# Designing a minibinder for a bacterial leucine-binding protein domain

One leucine stands out on the target, a bacterial leucine-binding protein domain-containing protein. It sits in a strand, offering its backbone for hydrogen bonds and its side chain for packing. Every structure and outcome here is computed, and none rests on a binding measurement.

Target sequence: MCDELAESRASALLLLVGHPEPAVSIVRCVRRDQRLAGITIGAPAGQPEFPEWATLLGGDSAAIPFLRYLPERLGPLGVRVETALRERLAEAPSFVAFEGYDTVTVLAEALRTHGTDRARTAGSWPHVAVEGTRGRIQFTRTPGIGVWQWAWAPVQVVDRDPVHPDRFRILHEG

Starting binder: GKKKVAAIINSKDPKVVKAAKRKLKKFLKTADPKQSNTELFAEFQILMHRGELDDDDDDDDDDDVIVIPKN

A model of the two together, with the target as the first chain:
């Protein structure tokens, strides 16, 4: 694989693979190969955000851009929820934990405002909005499917800091 | 553009691999040639997340994008 990559003369490698494997093995292979020292590696969205990425890769985890689902800066609700989760988990919560909290918040608001009356729920759709742990939550219709999705979810493109791999450097805010 | 990008894709389905390759190729044609590869990947990932990349199925010319088998 690294021989093929070097022979291609590509300046960048996009990983669309799973974590921890084969992504960890591929990154290690590329980082050890002097022919590939200048290559930029892009990692799959969300997965390099987990602490296991830095644990398994050490220094090789750094300078690999990825899409982060948990913004570096949280508002007051997000900070309170993060603090409570750290105390219970004895570790930093993942973006999935914030999604779980936000799901309950959305459900509770829908029940408070609309109850079980489906006609009123449908007529009141533009008014269903809540402040979530990661920002304001409002829903939109996704073309081609009937699934409700959080509109304009806050995302960042980051990489892990080479000196402090538990920290993220913001490369782009969307 | 002159950027050459390799991709490793977790699928053996030729249609899935070909669609991903075409999206990346089309993105590279419109990308700012002054961007670093880091900025390029940042923009590509945001567009993929938002579903804003077209999949043009009429051309399989692939000289700017190379898919490397996962094996």
């Amino acid at each position: 694989m690294c021989d093929e990559l070097a022979e291609s003369r590509a300046s960048a490698l996009l990983l669309l693979v799973g974590h921890p494997e084969p992504a960890v093995s591929i990154v290690r292979c590329v980082r050890r190969d002097q022919r590939l020292a200048g290559i930029t590696i892009g990692a799959p969205a969300g997965q390099p955000e987990f602490p296991e990425w830095a644990t398994l890769l050490g220094g090789d985890s750094a300078a690999i851009p990825f899409l982060r689902y948990l913004p570096e800066r949280l508002g007051p609700l997000g900070v309170r929820v993060e603090t409570a989760l750290r105390e219970r988990l004895a570790e930093a919560p993942s973006f999935v934990a914030f999604e779980g909290y936000d799901t309950v918040t959305v459900l509770a608001e829908a029940l408070r405002t609309h109850g079980t009356d489906r006609a009123r729920t449908a007529g009141s759709w533009p008014h269903v909005a809540v402040e979530g742990t990661r920002g304001r939550i409002q829903f939109t219709r996704t073309p081609g499917i009937g699934v409700w999705q959080w509109a304009w979810a806050p995302v960042q493109v980051v990489d892990r800091d080479p000196v402090h791999p538990d920290r993220f450097r913001i490369l782009h805010e969307g | 553009g002159k950027k050459k990008v390799a991709a490793i894709i977790n699928s053996k389905d030729p249609k899935v691999v070909k669609a991903a390759k075409r999206k990346l190729k089309k993105f590279l044609k419109t990308a700012d040639p002054k961007q670093s590869n880091t900025e390029l990947f940042a923009e590509f990932q945001i567009l993929m997340h938002r579903g804003e990349l077209d999949d043009d199925d009429d051309d399989d010319d692939d000289d700017d994008v190379i898919v490397i088998p996962k094996n």

That leucine is target Leu14. The binder's first strand pairs with it, the second helix covers the adjoining surface, and the second strand meets the target's N-terminal helix. Each step alters the binder and is compared with the baseline, the best design so far.

## Step 1: His41 and Glu50

Problem: What happens with histidine in place of Phe41 and glutamate in place of Arg50, both in the second helix?

Solution: The design scores far below the baseline, with no reliable binding pose. Phe41 covers a largely nonpolar patch including target Ala12, Leu14 and Ile41, whereas Arg50 only grazes the target. Polar histidine may suit that patch poorly, but neither substitution is tested alone.

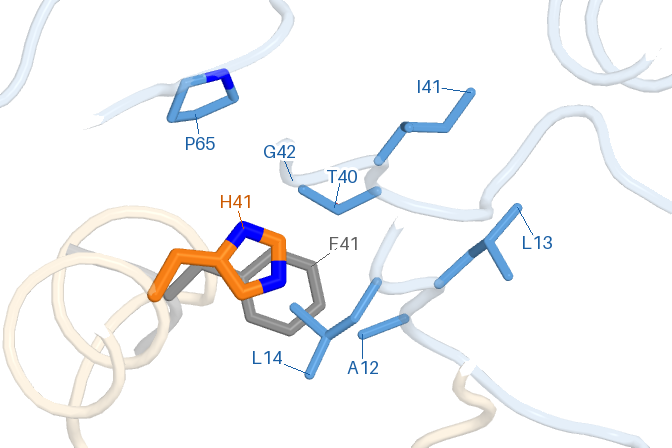
Histidine in place of Phe41 near target Ala12, Leu14 and Ile41, with the old side chain gray, the new orange and target residues blue. The close-ups each come from a single predicted structure, whose polar contacts are dashed; the text follows the consensus of the predictions, so the two can differ.

## Step 2: Gln7 and Gln70

Problem: How does glutamine fare in place of both first-strand Ala7 and loop residue Lys70?

Solution: The pair is predicted to be harmless. Gln7 rests on target Leu14, which alanine only brushes, and Gln70 adds target Val17 to its Pro22 contact. The extra packing brings no evident benefit, so the baseline stays.

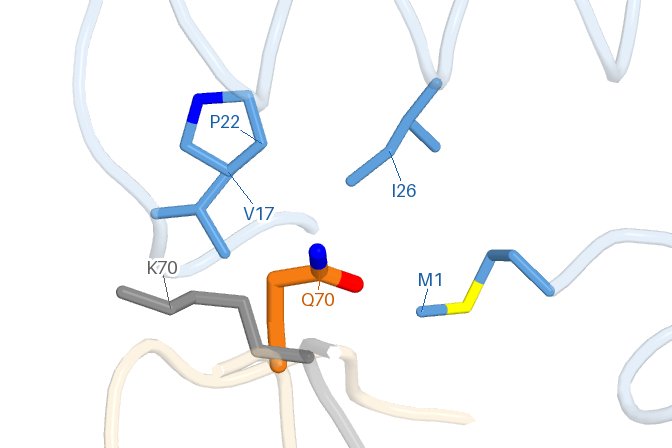
Glutamine in place of Lys70, near target Val17 and Pro22.

## Step 3: Gln37 and Trp49

Problem: What follows from glutamine in place of Asn37 and tryptophan in place of His49, in the second helix?

Solution: Together they are predicted to weaken binding. The longer Gln37 loses asparagine's hydrogen bonds to target Ser11. Trp49 trades target Val155 for Ala153 and hydrogen-bonds to Tyr69. The lost bonds may outweigh that gain, though either substitution could be responsible.

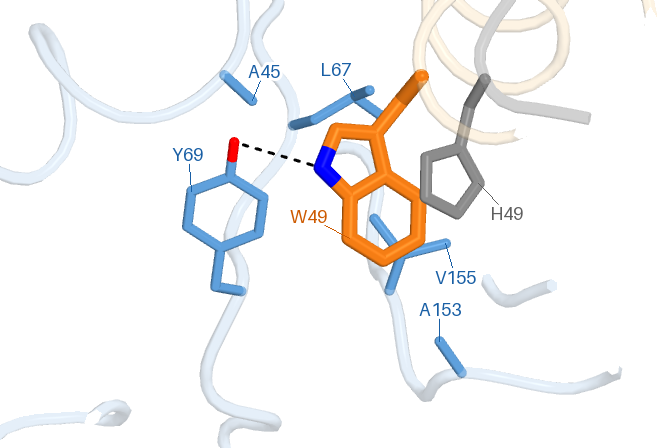
Tryptophan in place of His49, near target Leu67, Tyr69 and Ala153.

## Step 4: Asn64

Problem: Does asparagine in place of loop residue Asp64 matter?

Solution: It scores above the baseline and is carried forward. Neither residue touches the target steadily, so contacts offer no explanation. Removing a charge from this very acidic loop might ease repulsion within the binder.

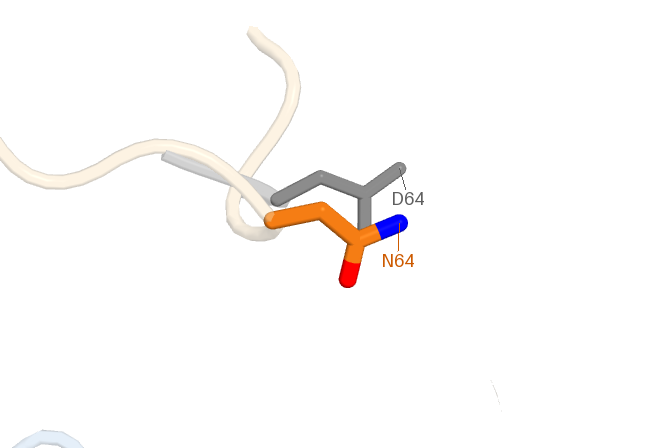
Asparagine in place of Asp64, with no target residue close enough to show.

## Step 5: Ser6

Problem: What does serine in place of Ala6 do in the first strand?

Solution: It is expected to hurt. Backbone hydrogen bonds to target Ala12 and Leu14 persist, while binder Thr38 loses target Leu171 and binder Asn37 gains a bond to target Thr40. These shifts give no clear cause; a hydroxyl may be unwelcome in nonpolar surroundings.

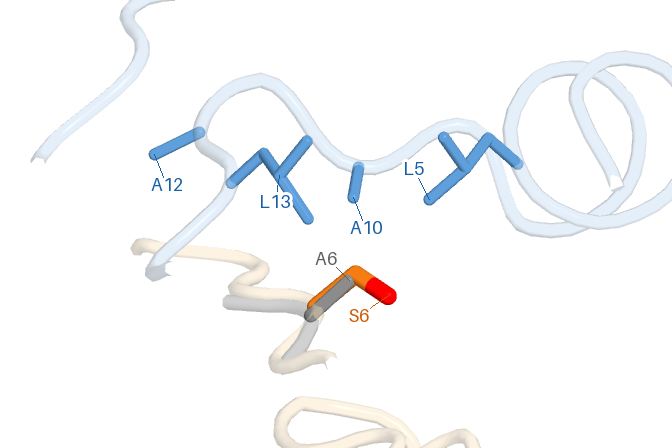
Serine in place of Ala6, near target Ala12 and Leu13.

## Step 6: Leu41

Problem: What is the effect of leucine in place of helical Phe41?

Solution: Leucine is predicted to strengthen binding, and this design becomes the baseline. It keeps target Ala12, Leu14, Thr40 and Ile41 but gives up Leu13 and Gly42, while binder Met48 reaches target Leu16. A smaller hydrophobic side chain may let the helix settle better.

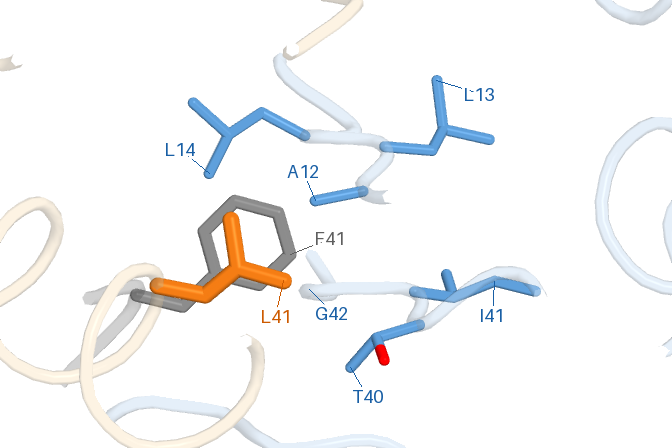
Leucine in place of Phe41, near target Ala12, Leu14, Thr40 and Ile41.

## Step 7: Val8 and Trp44

Problem: What about valine in place of first-strand Ile8, with tryptophan in place of helical Phe44?

Solution: The design scores level with the baseline and is set aside. Val8 keeps the backbone pairing and target Ile26, exchanging Leu13 and Leu15 for Met1 and Val17. Trp44 leans on target Leu14 as phenylalanine does. Both positions remain hydrophobic, which may explain the tolerance.

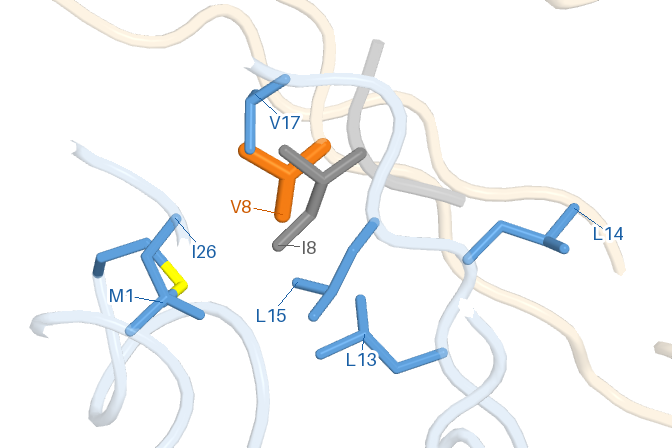
Valine in place of Ile8, near target Met1, Val17 and Ile26.

## Step 8: Ile42 and Ile45

Problem: How does the second helix fare with isoleucine in place of both Ala42 and Gln45?

Solution: The result is expected to be a stronger binder, and both substitutions are kept. Ile42 extends alanine's contact with target Val157 to Pro65 and Leu171. Ile45 gives up hydrogen bonds to the backbone of target Ala43 and Leu67, and packs against Pro44, Pro65, Leu67 and Val157. Fuller coverage of this nonpolar surface probably helps, though the credit cannot be divided here.

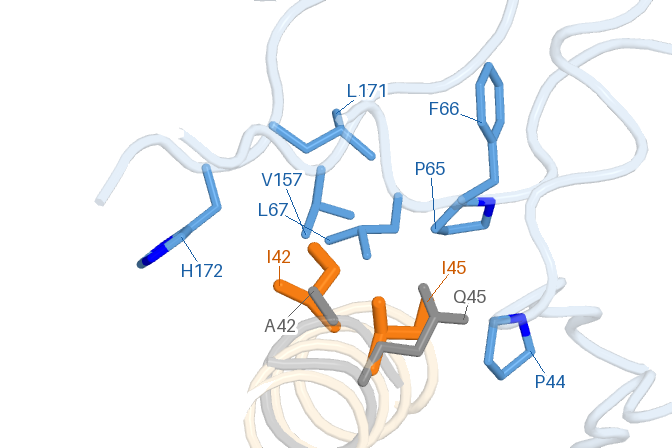
Isoleucine in place of Ala42 and Gln45, near target Pro44, Pro65, Val157 and Leu171.

## Step 9: Lys38

Problem: What comes of lysine in place of Thr38, early in the second helix?

Solution: It is expected neither to help nor to hurt, and is not kept. Threonine hardly reaches the target; lysine lies against Pro65 and Leu171 and forms a salt bridge with Asp159. Repulsion from nearby target Arg169 may cancel the gain.

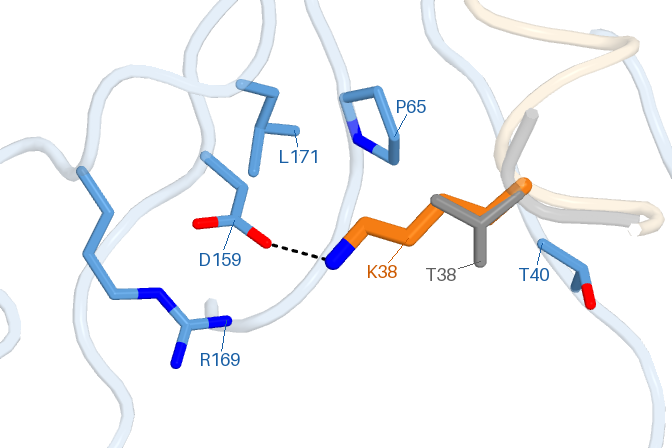
Lysine in place of Thr38, near target Asp159 and Arg169.

## Step 10: Arg4 and Asp37

Problem: What results from arginine in place of first-strand Lys4 and aspartate in place of helical Asn37?

Solution: Predicted binding is essentially unchanged, and the baseline stands. Arg4 loses target Ala10 but adds backbone pairing with Ala12. Asp37, unable to donate a side-chain hydrogen bond, loses the one to target Ser11's backbone yet still bonds to its side chain. Gains and losses may balance.

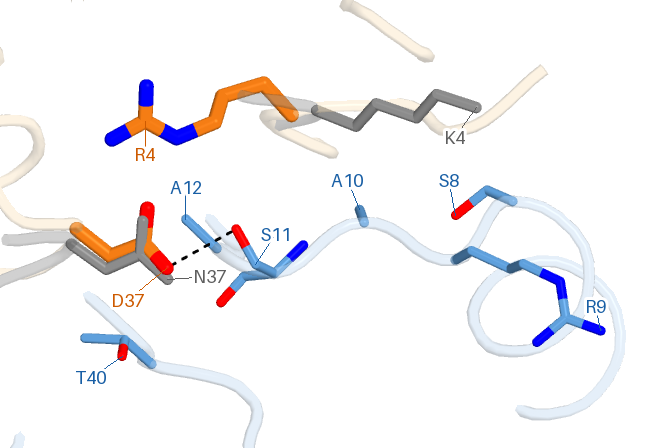
Arginine in place of Lys4 and aspartate in place of Asn37, near target Ser11 and Ala12.

## Step 11: Lys41 and Tyr66

Problem: What happens with lysine in place of helical Leu41 and tyrosine in place of second-strand Ile66?

Solution: The pair is predicted to be very harmful, leaving no dependable pose. Leu41 covers the patch around target Leu14, and Ile66 touches target Ser8. Burying a charge on that patch is a plausible cause, although the bulky tyrosine could contribute.

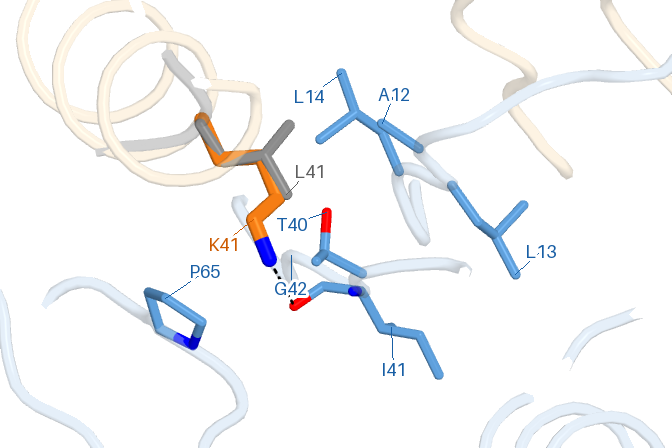
Lysine in place of Leu41, near target Ala12, Leu14 and Ile41.

## Step 12: Met24

Problem: How does methionine in place of Leu24 affect the first helix's contribution?

Solution: It is predicted to weaken binding. Leu24 rests against target Leu14, whereas methionine makes no lasting contact. Branched leucine probably fills this spot better than a flexible, unbranched chain.

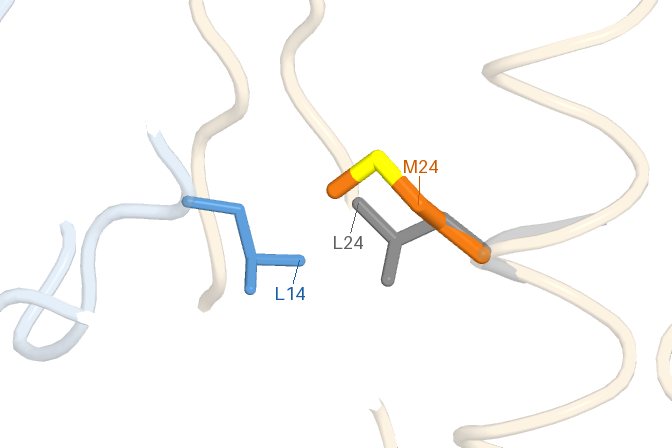
Methionine in place of Leu24, beside target Leu14.

## Step 13: Asp10

Problem: What does aspartate in place of Asn10 do, just beyond the first strand?

Solution: It scores alongside the baseline, which stays. Aspartate keeps the contact with target Val17 and adds a hydrogen bond to the Gly18 backbone. Competition from water may leave that bond worth little.

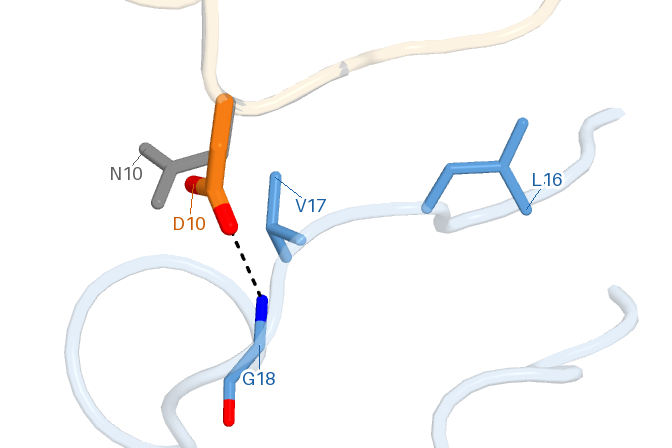
Aspartate in place of Asn10, near target Val17 and Gly18.

## Step 14: Met68

Problem: What about methionine in place of Ile68, in the second strand?

Solution: The substitution is predicted to be harmless but is not adopted. Both side chains touch target Met1, Glu4 and Leu5, suggesting that either hydrophobic shape serves.

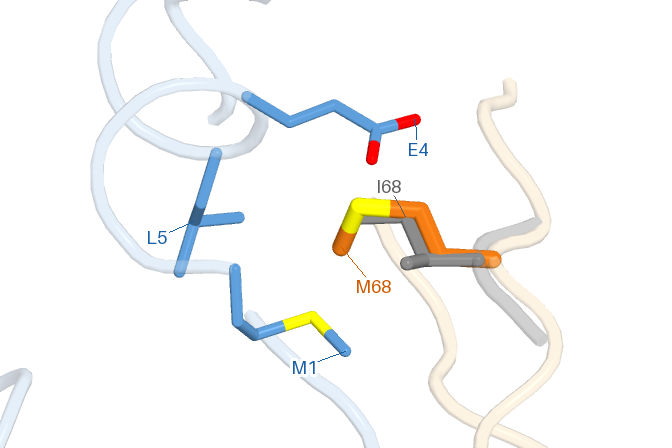
Methionine in place of Ile68, near target Met1, Glu4 and Leu5.

## Step 15: Ser41

Problem: What follows from serine in place of helical Leu41?

Solution: This is expected to be a weaker binder. Leucine's packing against target Ala12, Leu14, Thr40 and Ile41 gives way to glancing contacts. Small, polar serine probably leaves the patch underfilled, supporting a need for nonpolar bulk here.

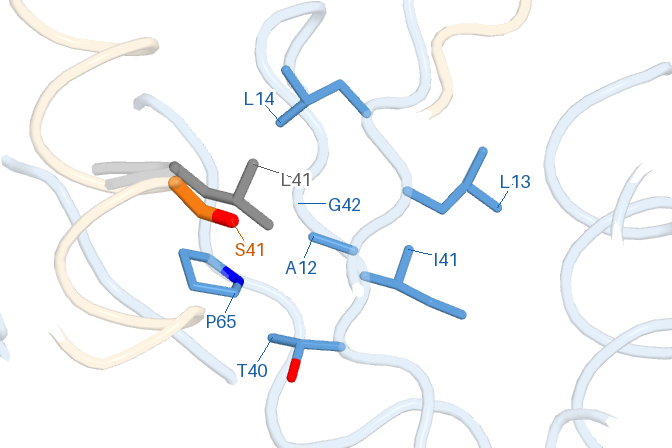
Serine in place of Leu41, near target Leu14, Thr40 and Gly42.

## Step 16: Val42

Problem: How does valine in place of helical Ile42 compare?

Solution: It scores about the same, and isoleucine stays. Valine retains target Pro65, Val157 and Leu171 and adds His172, so a slightly smaller branched side chain seems sufficient.

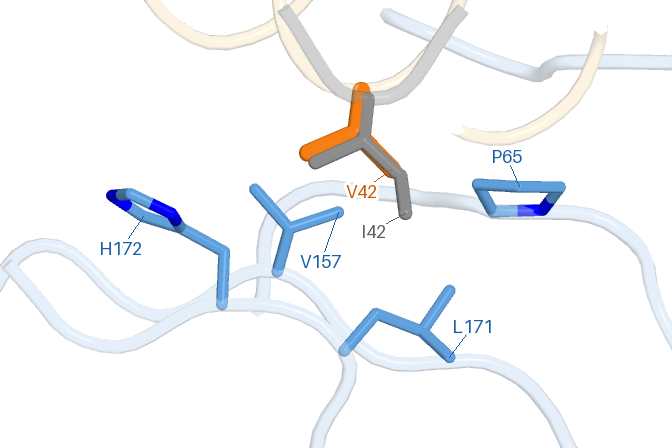
Valine in place of Ile42, near target Pro65, Val157, Leu171 and His172.

## Step 17: Glu45

Problem: What does glutamate in place of helical Ile45 do?

Solution: It is predicted to be neutral, leaving the baseline in place. Glutamate loses target Val157, keeps Pro44, Pro65 and Leu67, and hydrogen-bonds to the Ala43 backbone. That bond may offset the lost packing, so this position apparently need not be hydrophobic.

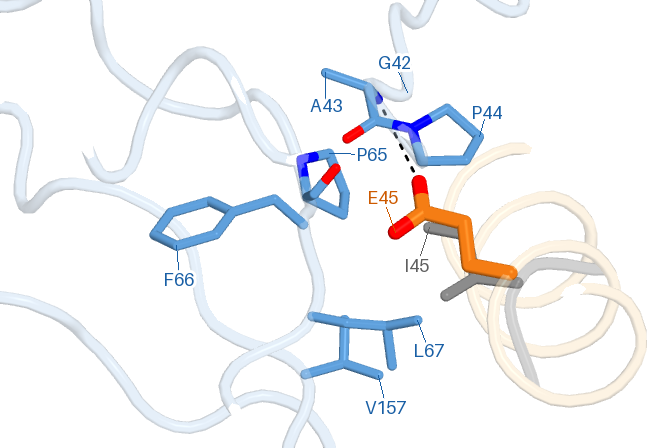
Glutamate in place of Ile45, near target Ala43, Pro44, Pro65 and Leu67.

## Step 18: Leu8 and Phe42

Problem: What results from leucine in place of first-strand Ile8 and phenylalanine in place of helical Ile42?

Solution: The pair is predicted to weaken binding greatly. Leu8 keeps its backbone bonds but moves from target Met1, Leu13 and Ile26 to Leu15, Val17 and Pro22. Phe42 keeps isoleucine's partners, while binder Asn37 and Leu41 both lose target Ala12. The ring may displace the helix, or leucine may fit the strand poorly; the two cannot be separated.

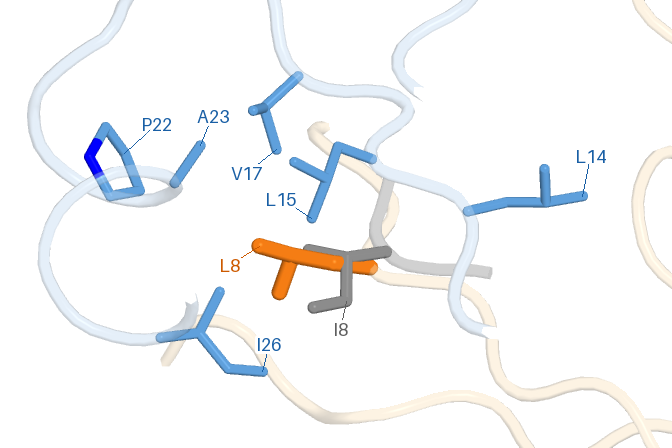
Leucine in place of Ile8, near target Leu15, Val17 and Pro22, with the old binder overlaid on the new pose.

## What this target wants

The best design comes from step 8 and carries Leu41, Ile42, Ile45 and Asn64. It scores far above the start, with a confidently predicted interface.

Final binder: GKKKVAAIINSKDPKVVKAAKRKLKKFLKTADPKQSNTELLIEFIILMHRGELDDDDDDDDDDNVIVIPKN

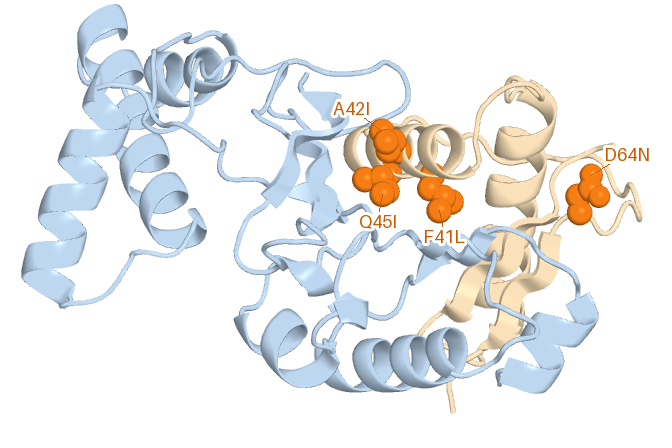
The final complex, with the target pale blue, the binder pale orange and side chains that differ from the start as orange spheres.

The predictions favor a binder strand paired with target residues 11 to 16, with alanine rather than serine at binder position 6 and isoleucine or valine at 8. Around target Leu14, they favor leucine at binder positions 24 and 41, with an aromatic ring retained at 44. Binder position 42 suits isoleucine or valine against target Pro65, Val157 and Leu171, while 45 accepts isoleucine or hydrogen-bonding glutamate. A short polar side chain at 37 preserves bonding to target Ser11, and asparagine is preferred to aspartate at 64.

The predictions argue against methionine at 24 and polar or charged residues at 41, although only serine is tested there alone. Leu8 with Phe42, and Gln37 with Trp49, are pairs to avoid. Extra polar contacts at the margins bring little predicted gain.